Designing a minibinder against PqqD

The target is coenzyme PQQ synthesis protein D (PqqD) from Cyclobacterium.

Target sequence: MSSKQISRSDSYVFNEIEGDIVMMDVSNGSYATLNETGKSIWLLLENPKTISEITEALLAEYEVSKEQCEKTVNEFLKKMAEANAIVIK

Starting binder sequence: MSDEEMKRRFIKRRKGLAFLVVDAARKRPVDVDLLLSNIYNQMREEVRESGVDEEEVMKVVERIIEEAREEVQ

In silico complex, binder last:
Amino acid sequence: MSSKQISRSDSYVFNEIEGDIVMMDVSNGSYATLNETGKSIWLLLENPKTISEITEALLAEYEVSKEQCEKTVNEFLKKMAEANAIVIK
Amino acid sequence: MSDEEMKRRFIKRRKGLAFLVVDAARKRPVDVDLLLSNIYNQMREEVRESGVDEEEVMKVVERIIEEAREEVQ
């Protein structure tokens, strides 16, 4: 899992609107707005990354413990995978 | 944040969402009616939960959806 690459799925389109990222599943019109942490992770996935790479980037940007950061990253990625917004290879 | 500012941000975000449908339709085959209907329904629920003036805001939402539909045609 930690060595696998995570990338954005083609099933979603998104745009930045007034500093927030809004994204929509083109198959059904379901949409969501990302919070600050979700936006940071989503922007990091402009290129495929491993969970370790995502976590390291966030630890460099935010004052949080590694444990809390890993938990947050894993929770976000789980939600995105369940929504088919990311691909894990 | 004022009620006017909240309405303005809400409306601008919904315009952006509707135009994601327009942009997608220009690039790939999508069911525009399904997408716009589902977006409308989700926007309506958000208005009800937000406490903004539902009647006024939903008239603008309906125009946004119709404009997106026309842009695709």

All structures and binding effects described here are computed predictions, not measurements.

1. Is R9K, in the starting binder's first helix, a good or bad idea for binding? A bad one; predicted binding drops. Arg9 forms a salt bridge with the target's Glu18, whereas Lys9 finds no lasting partner, although binder Arg13 picks up target Thr33. Since the charge is unchanged, arginine's reach or its broad guanidinium group probably matters. The starting design remains the current lead.

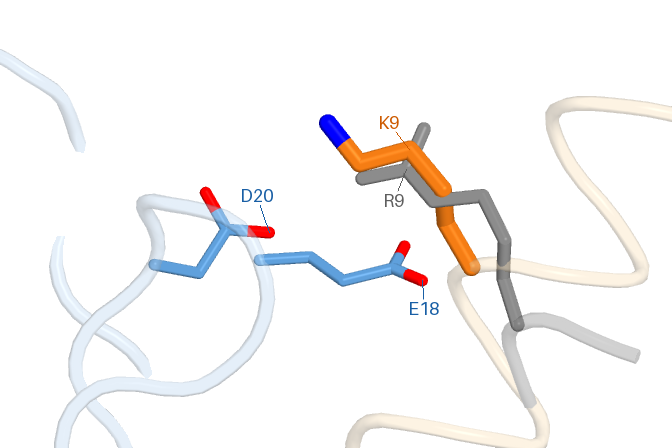
R9K near target Glu18 and Asp20, with the old side chain gray, the new one orange and target residues blue. These views use one predicted model apiece and draw its polar contacts as dashes; the discussion ignores those that don't recur across predictions.

2. Which way does affinity move with K12M and G16A, both in the first helix? Hardly anywhere, by prediction. Met12 gives up lysine's salt bridge to target Glu18 and only grazes that residue, while alanine's methyl group rests on target Ile17, which glycine scarcely reached. A loss and a gain may be cancelling. The pair is not kept.

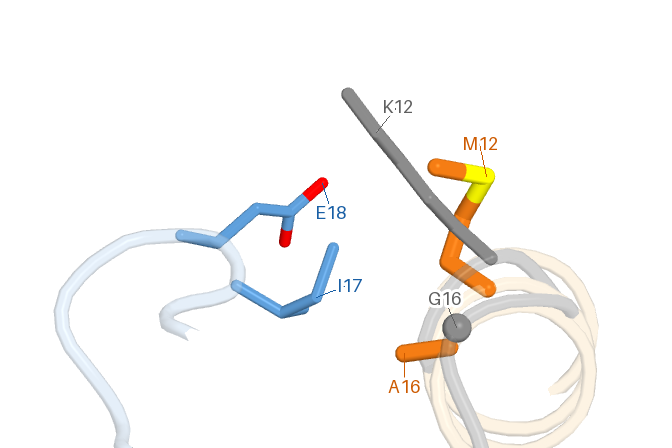
K12M and G16A beside target Ile17 and Glu18.

3. Does L20W, in the first helix, retain, exceed or fall short of the current lead's binding? It is predicted to retain it. Leu20 lies against target Val13, Phe14 and Met24, and tryptophan also reaches Asn15, Ile17 and Val22. Other contacts disappear, however, including binder Ile39 against target Met24, so the larger ring may disturb as much as it adds. Leucine stays.

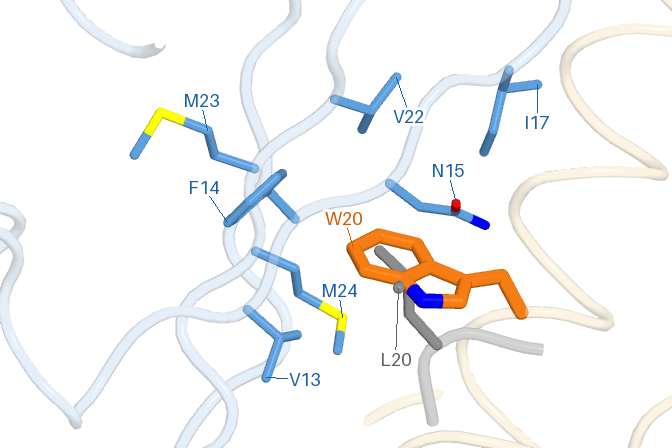
L20W among target Val13, Phe14, Asn15, Ile17, Val22 and Met24.

4. Would you expect L34Y, in the second helix, to destabilise the complex? No, its modelled stability stays about the same. Leu34 just brushes target Ser27, while tyrosine leans on neighbouring Asn28. Extra contact with this polar loop seems to be worth little, and the current lead stands.

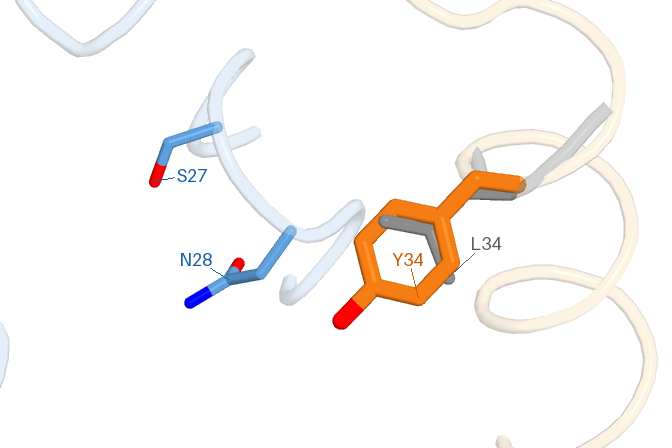
L34Y next to target Ser27 and Asn28.

5. Can a variant with R13Y in the first helix and L35S in the second out-bind the current lead? No, it is predicted to fall short. Tyr13 trades arginine's salt bridge to target Asp20 for contact with Ile17 and Glu18. Ser35 trades leucine's packing against target Val26 and Asn28 for a hydrogen bond to the Gly29 backbone. Either exchange could be responsible, and both are dropped.

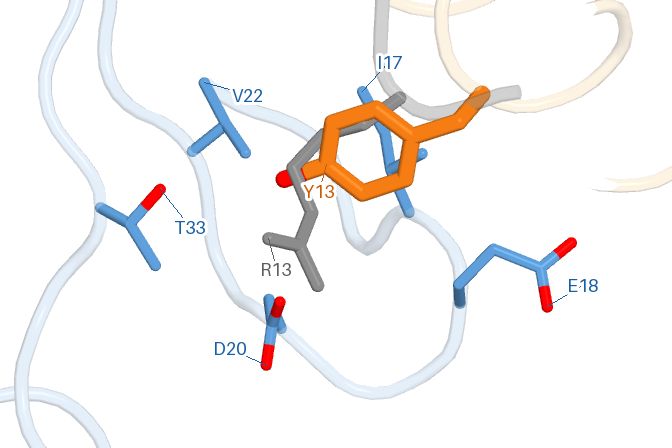
R13Y with target Ile17, Glu18, Asp20 and Val22.

6. Is pairing R13I in the first helix with M43L in the second a good or bad idea? A good one; predicted affinity rises. Ile13 leaves the target's Asp20 and Val22 for Thr33. Leu43 loses methionine's contacts with target Tyr31, but binder Arg14 now lies against that tyrosine and hydrogen-bonds to it. The rearranged interface may fit better, though neither substitution can be credited alone. This variant becomes the current lead.

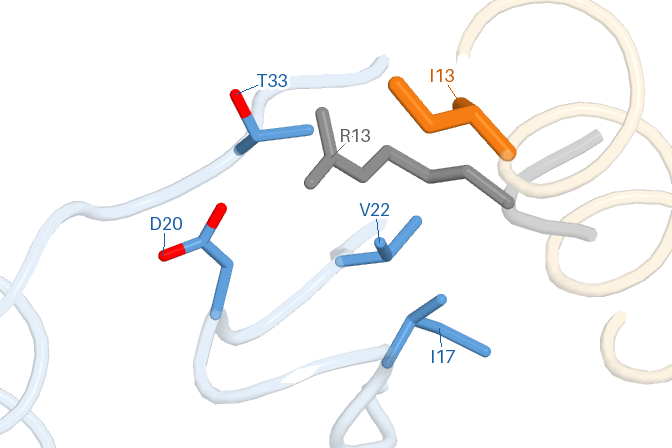
R13I with target Ile17, Asp20, Val22 and Thr33.

7. In which direction do R28Q and V30G, in the loop after the first helix, move affinity? Sharply downward, in the prediction. Arg28 had hydrogen-bonded to the backbone of target Asp10, and Val30 had skimmed target Val26. The variant cannot be placed reliably on the target, so its contacts are unknown. Glycine might loosen the loop, but the pair leaves the cause open. Neither is kept.

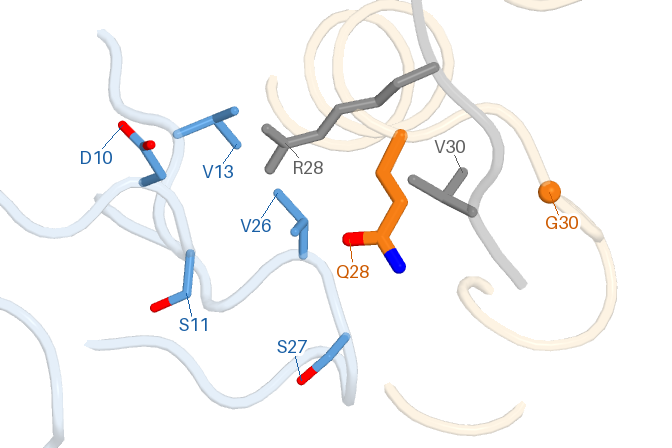
R28Q and V30G near target Asp10, Val26 and Ser27.

8. Does E46I, in the second helix, match, exceed or fall short of the current lead? Its predicted binding falls far short. Glu46 hydrogen-bonds to target Tyr31, which an isoleucine side chain cannot do. That bond may help position the helix, although the variant yields no trustworthy bound structure to confirm this. Glutamate stays.

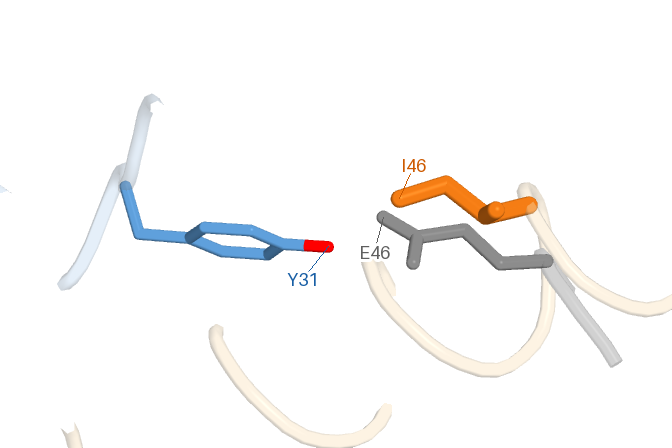
E46I beside target Tyr31.

9. Would you expect G16A in the first helix, with K59R in the third, to destabilise the complex? No, it is predicted to become more stable. Gly16 had only grazed target Ile17; alanine sits against Val22, and binder Leu17 gains contact with target Met24. Neither lysine nor arginine at binder position 59 steadily engages the target. Alanine plausibly fills a gap and steadies the helix, but it is never tested alone. Both substitutions enter the current lead.

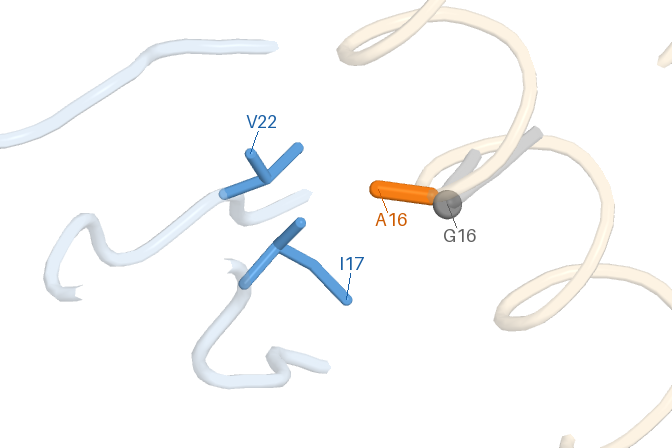
G16A near target Ile17 and Val22.

10. Can L20K in the first helix, plus Q42I in the second, out-bind the current lead? No, computed binding is far weaker. Lys20 keeps target Val13 and reaches Asn15, but abandons Phe14 and Met24. Ile42 rests on target Tyr31, as glutamine did. Placing a charge on a hydrophobic patch is a likely cost, though Q42I may contribute. The pair is discarded.

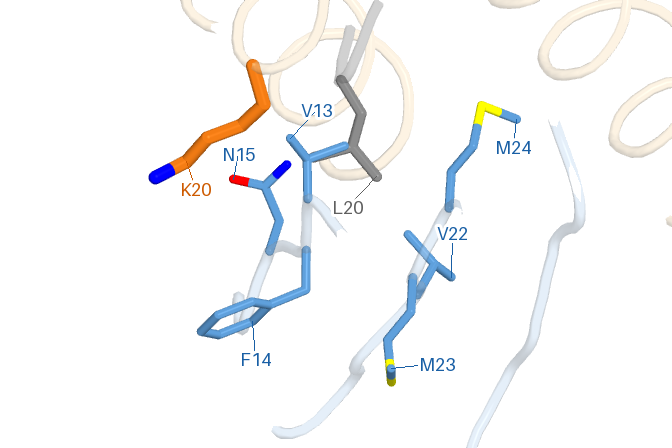
L20K among target Val13, Phe14, Asn15 and Met24.

11. Are L35F and Q42M, both in the second helix, a good or bad idea together? A bad one; predicted binding drops steeply. Phe35 extends leucine's contact with target Val26 and Asn28 to Met24, Ser27 and Gly29, and Met42 stays against Tyr31. Meanwhile binder Ile13 and Glu46 stop packing against that tyrosine, and binder Leu17 leaves target Met24. The bulky ring may pry the surfaces apart, or glutamine's amide may be missed. The current lead is unchanged.

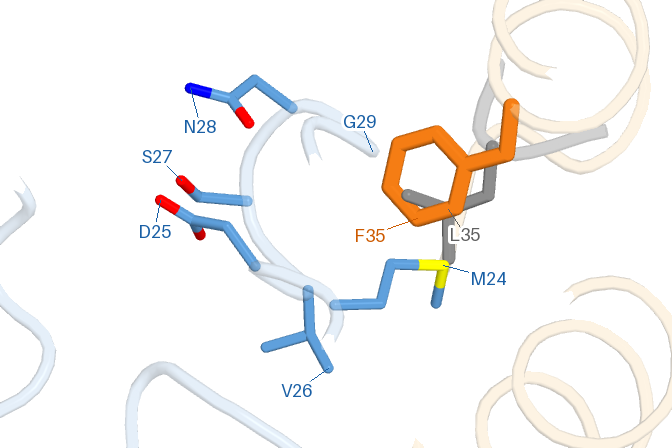
L35F along the target segment from Met24 to Gly29.

12. Where does affinity go with R28V in the loop and E46K in the second helix? A long way down, as modelled. Val28 loses arginine's hydrogen bond to target Asp10. Lys46 still lies against target Tyr31 but makes no hydrogen bond to it. Alongside E46I, this suggests that the glutamate's bond matters, although valine may share the blame. Neither carries forward.

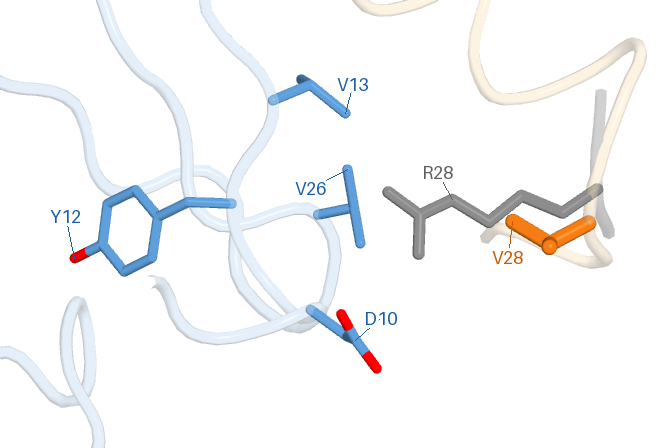
R28V near target Asp10, Tyr12, Val13 and Val26.

13. Does F19D in the first helix, with R28Q in the loop, retain, exceed or fall short of the current lead's binding? It retains it, by prediction. Asp19 loses phenylalanine's faint contact with target Asn15, and Gln28 drops the bond to target Asp10, merely brushing Val26. That bond therefore looks dispensable, shifting suspicion in the earlier pairs toward V30G and E46K. The current lead stays.

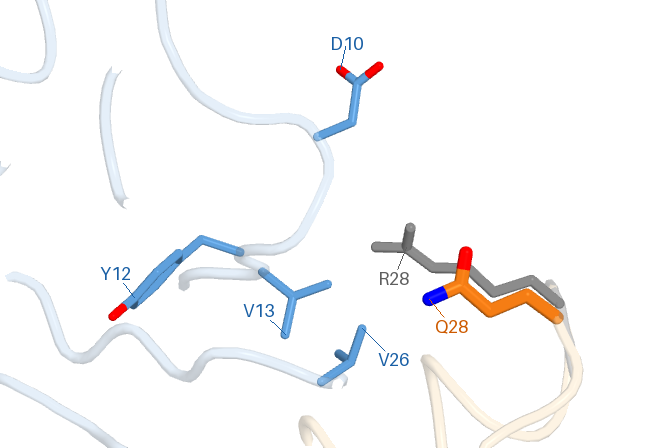
R28Q near target Asp10, Tyr12, Val13 and Val26.

14. Would you expect A24R, in the first helix, to destabilise the complex? Yes, the modelled complex is less stable. Alanine hardly reaches target Val26, while arginine presses against both Val13 and Val26. Binder Arg28 and Leu35 lose target Asp10 and Asn28, respectively. A long, charged side chain probably suits this spot beside the valines poorly, and alanine remains.

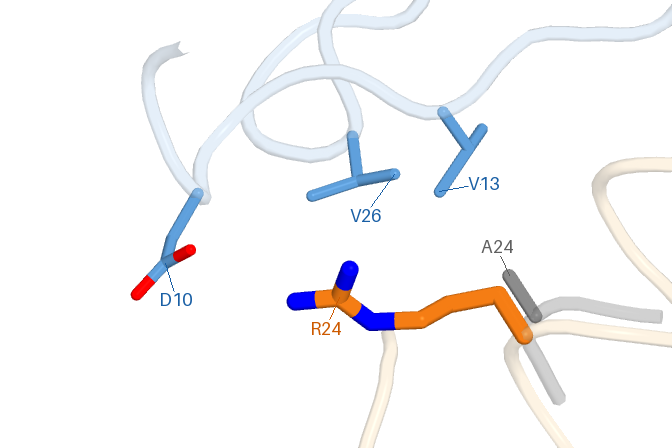
A24R with target Asp10, Val13 and Val26.

15. Can I13L, in the first helix, out-bind the current lead? No, its predicted binding is weaker. Isoleucine touches target Tyr31 and Thr33; leucine keeps Tyr31 but swaps Thr33 for Val22. Binder Arg9 also loses its salt bridge, by now made with target Asp20, and binder Lys12 leaves target Ile17. Because the two side chains are isomers, their branching presumably affects how the helix sits. Isoleucine is kept.

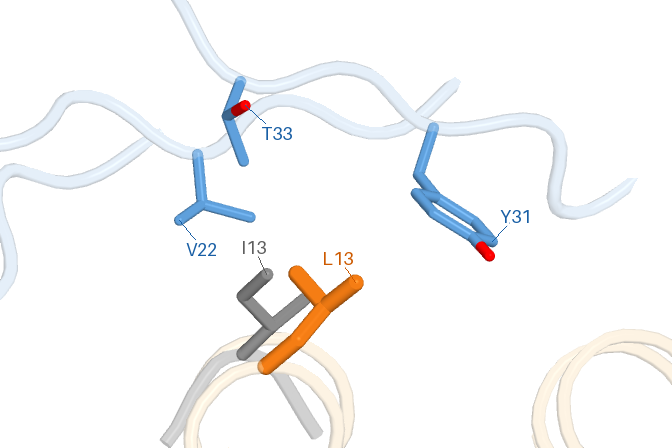
I13L with target Val22, Tyr31 and Thr33.

16. Is I39N, in the second helix, a good or bad idea for binding? A good one; computed affinity rises. Ile39 makes only glancing contact with target Met24, whereas asparagine hydrogen-bonds to the Gly29 backbone and lies against Tyr31. Binder Gln42 regains a bond to that tyrosine's backbone, although binder Arg14 lets go of the residue. An amide apparently serves better here because it can pair with the target's backbone. This variant becomes the current lead.

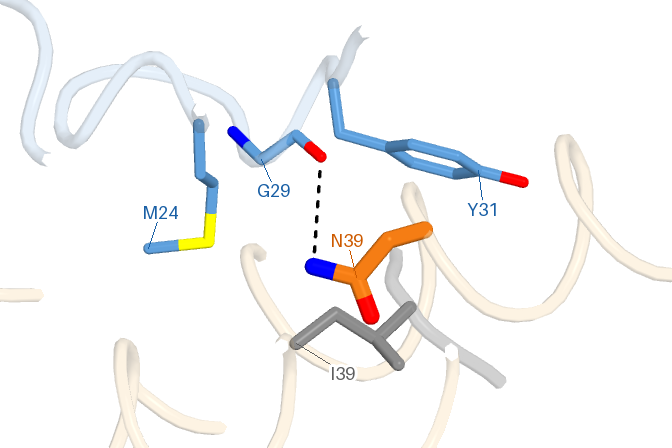
I39N with target Met24, Gly29 and Tyr31.

The best design carries R13I, G16A, I39N, M43L and K59R, and is predicted to bind far better than the starting binder.

Final sequence: MSDEEMKRRFIKIRKALAFLVVDAARKRPVDVDLLLSNNYNQLREEVRESGVDEEEVMRVVERIIEEAREEVQ

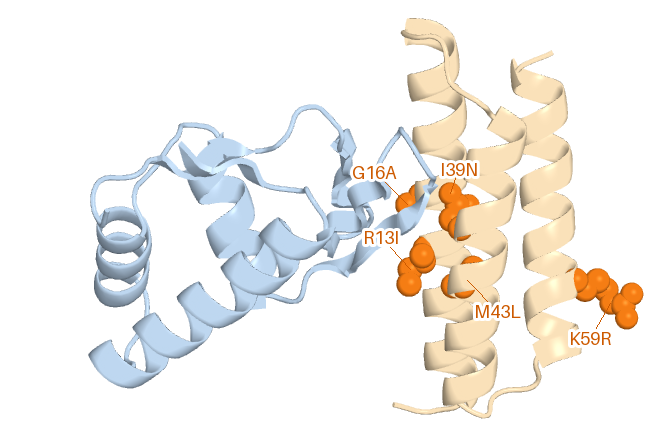
The final complex, with the target pale blue, the binder pale orange and side chains that differ from the start as orange spheres.

Against PqqD, the predictions favor a first helix with a hydrophobic face of modest-sized side chains. Binder Ile13, Ala16, Leu17, Leu20 and Val21 cover the target's strand residues Val13, Phe14, Val22, Met24, Tyr31 and Thr33. Beside that face, basic residues meet the target's Glu18 and Asp20, with arginine preferred to lysine at binder position 9.

On the second helix, they favor Leu35 against the target's loop, followed by polar side chains. Binder Asn38, Asn39 and Gln42 hydrogen-bond to the backbone of target Asn28, Gly29 and Tyr31, respectively, and binder Glu46 also bonds to Tyr31.

They disfavor replacing binder Glu46, leucine at position 13 and arginine at 24. With less certainty, because these come in pairs, they also disfavor lysine at 20, glycine at 30, serine or phenylalanine at 35, and hydrophobic residues at 42. Larger aromatic side chains at binder positions 20 and 34 add contact without improving predicted binding.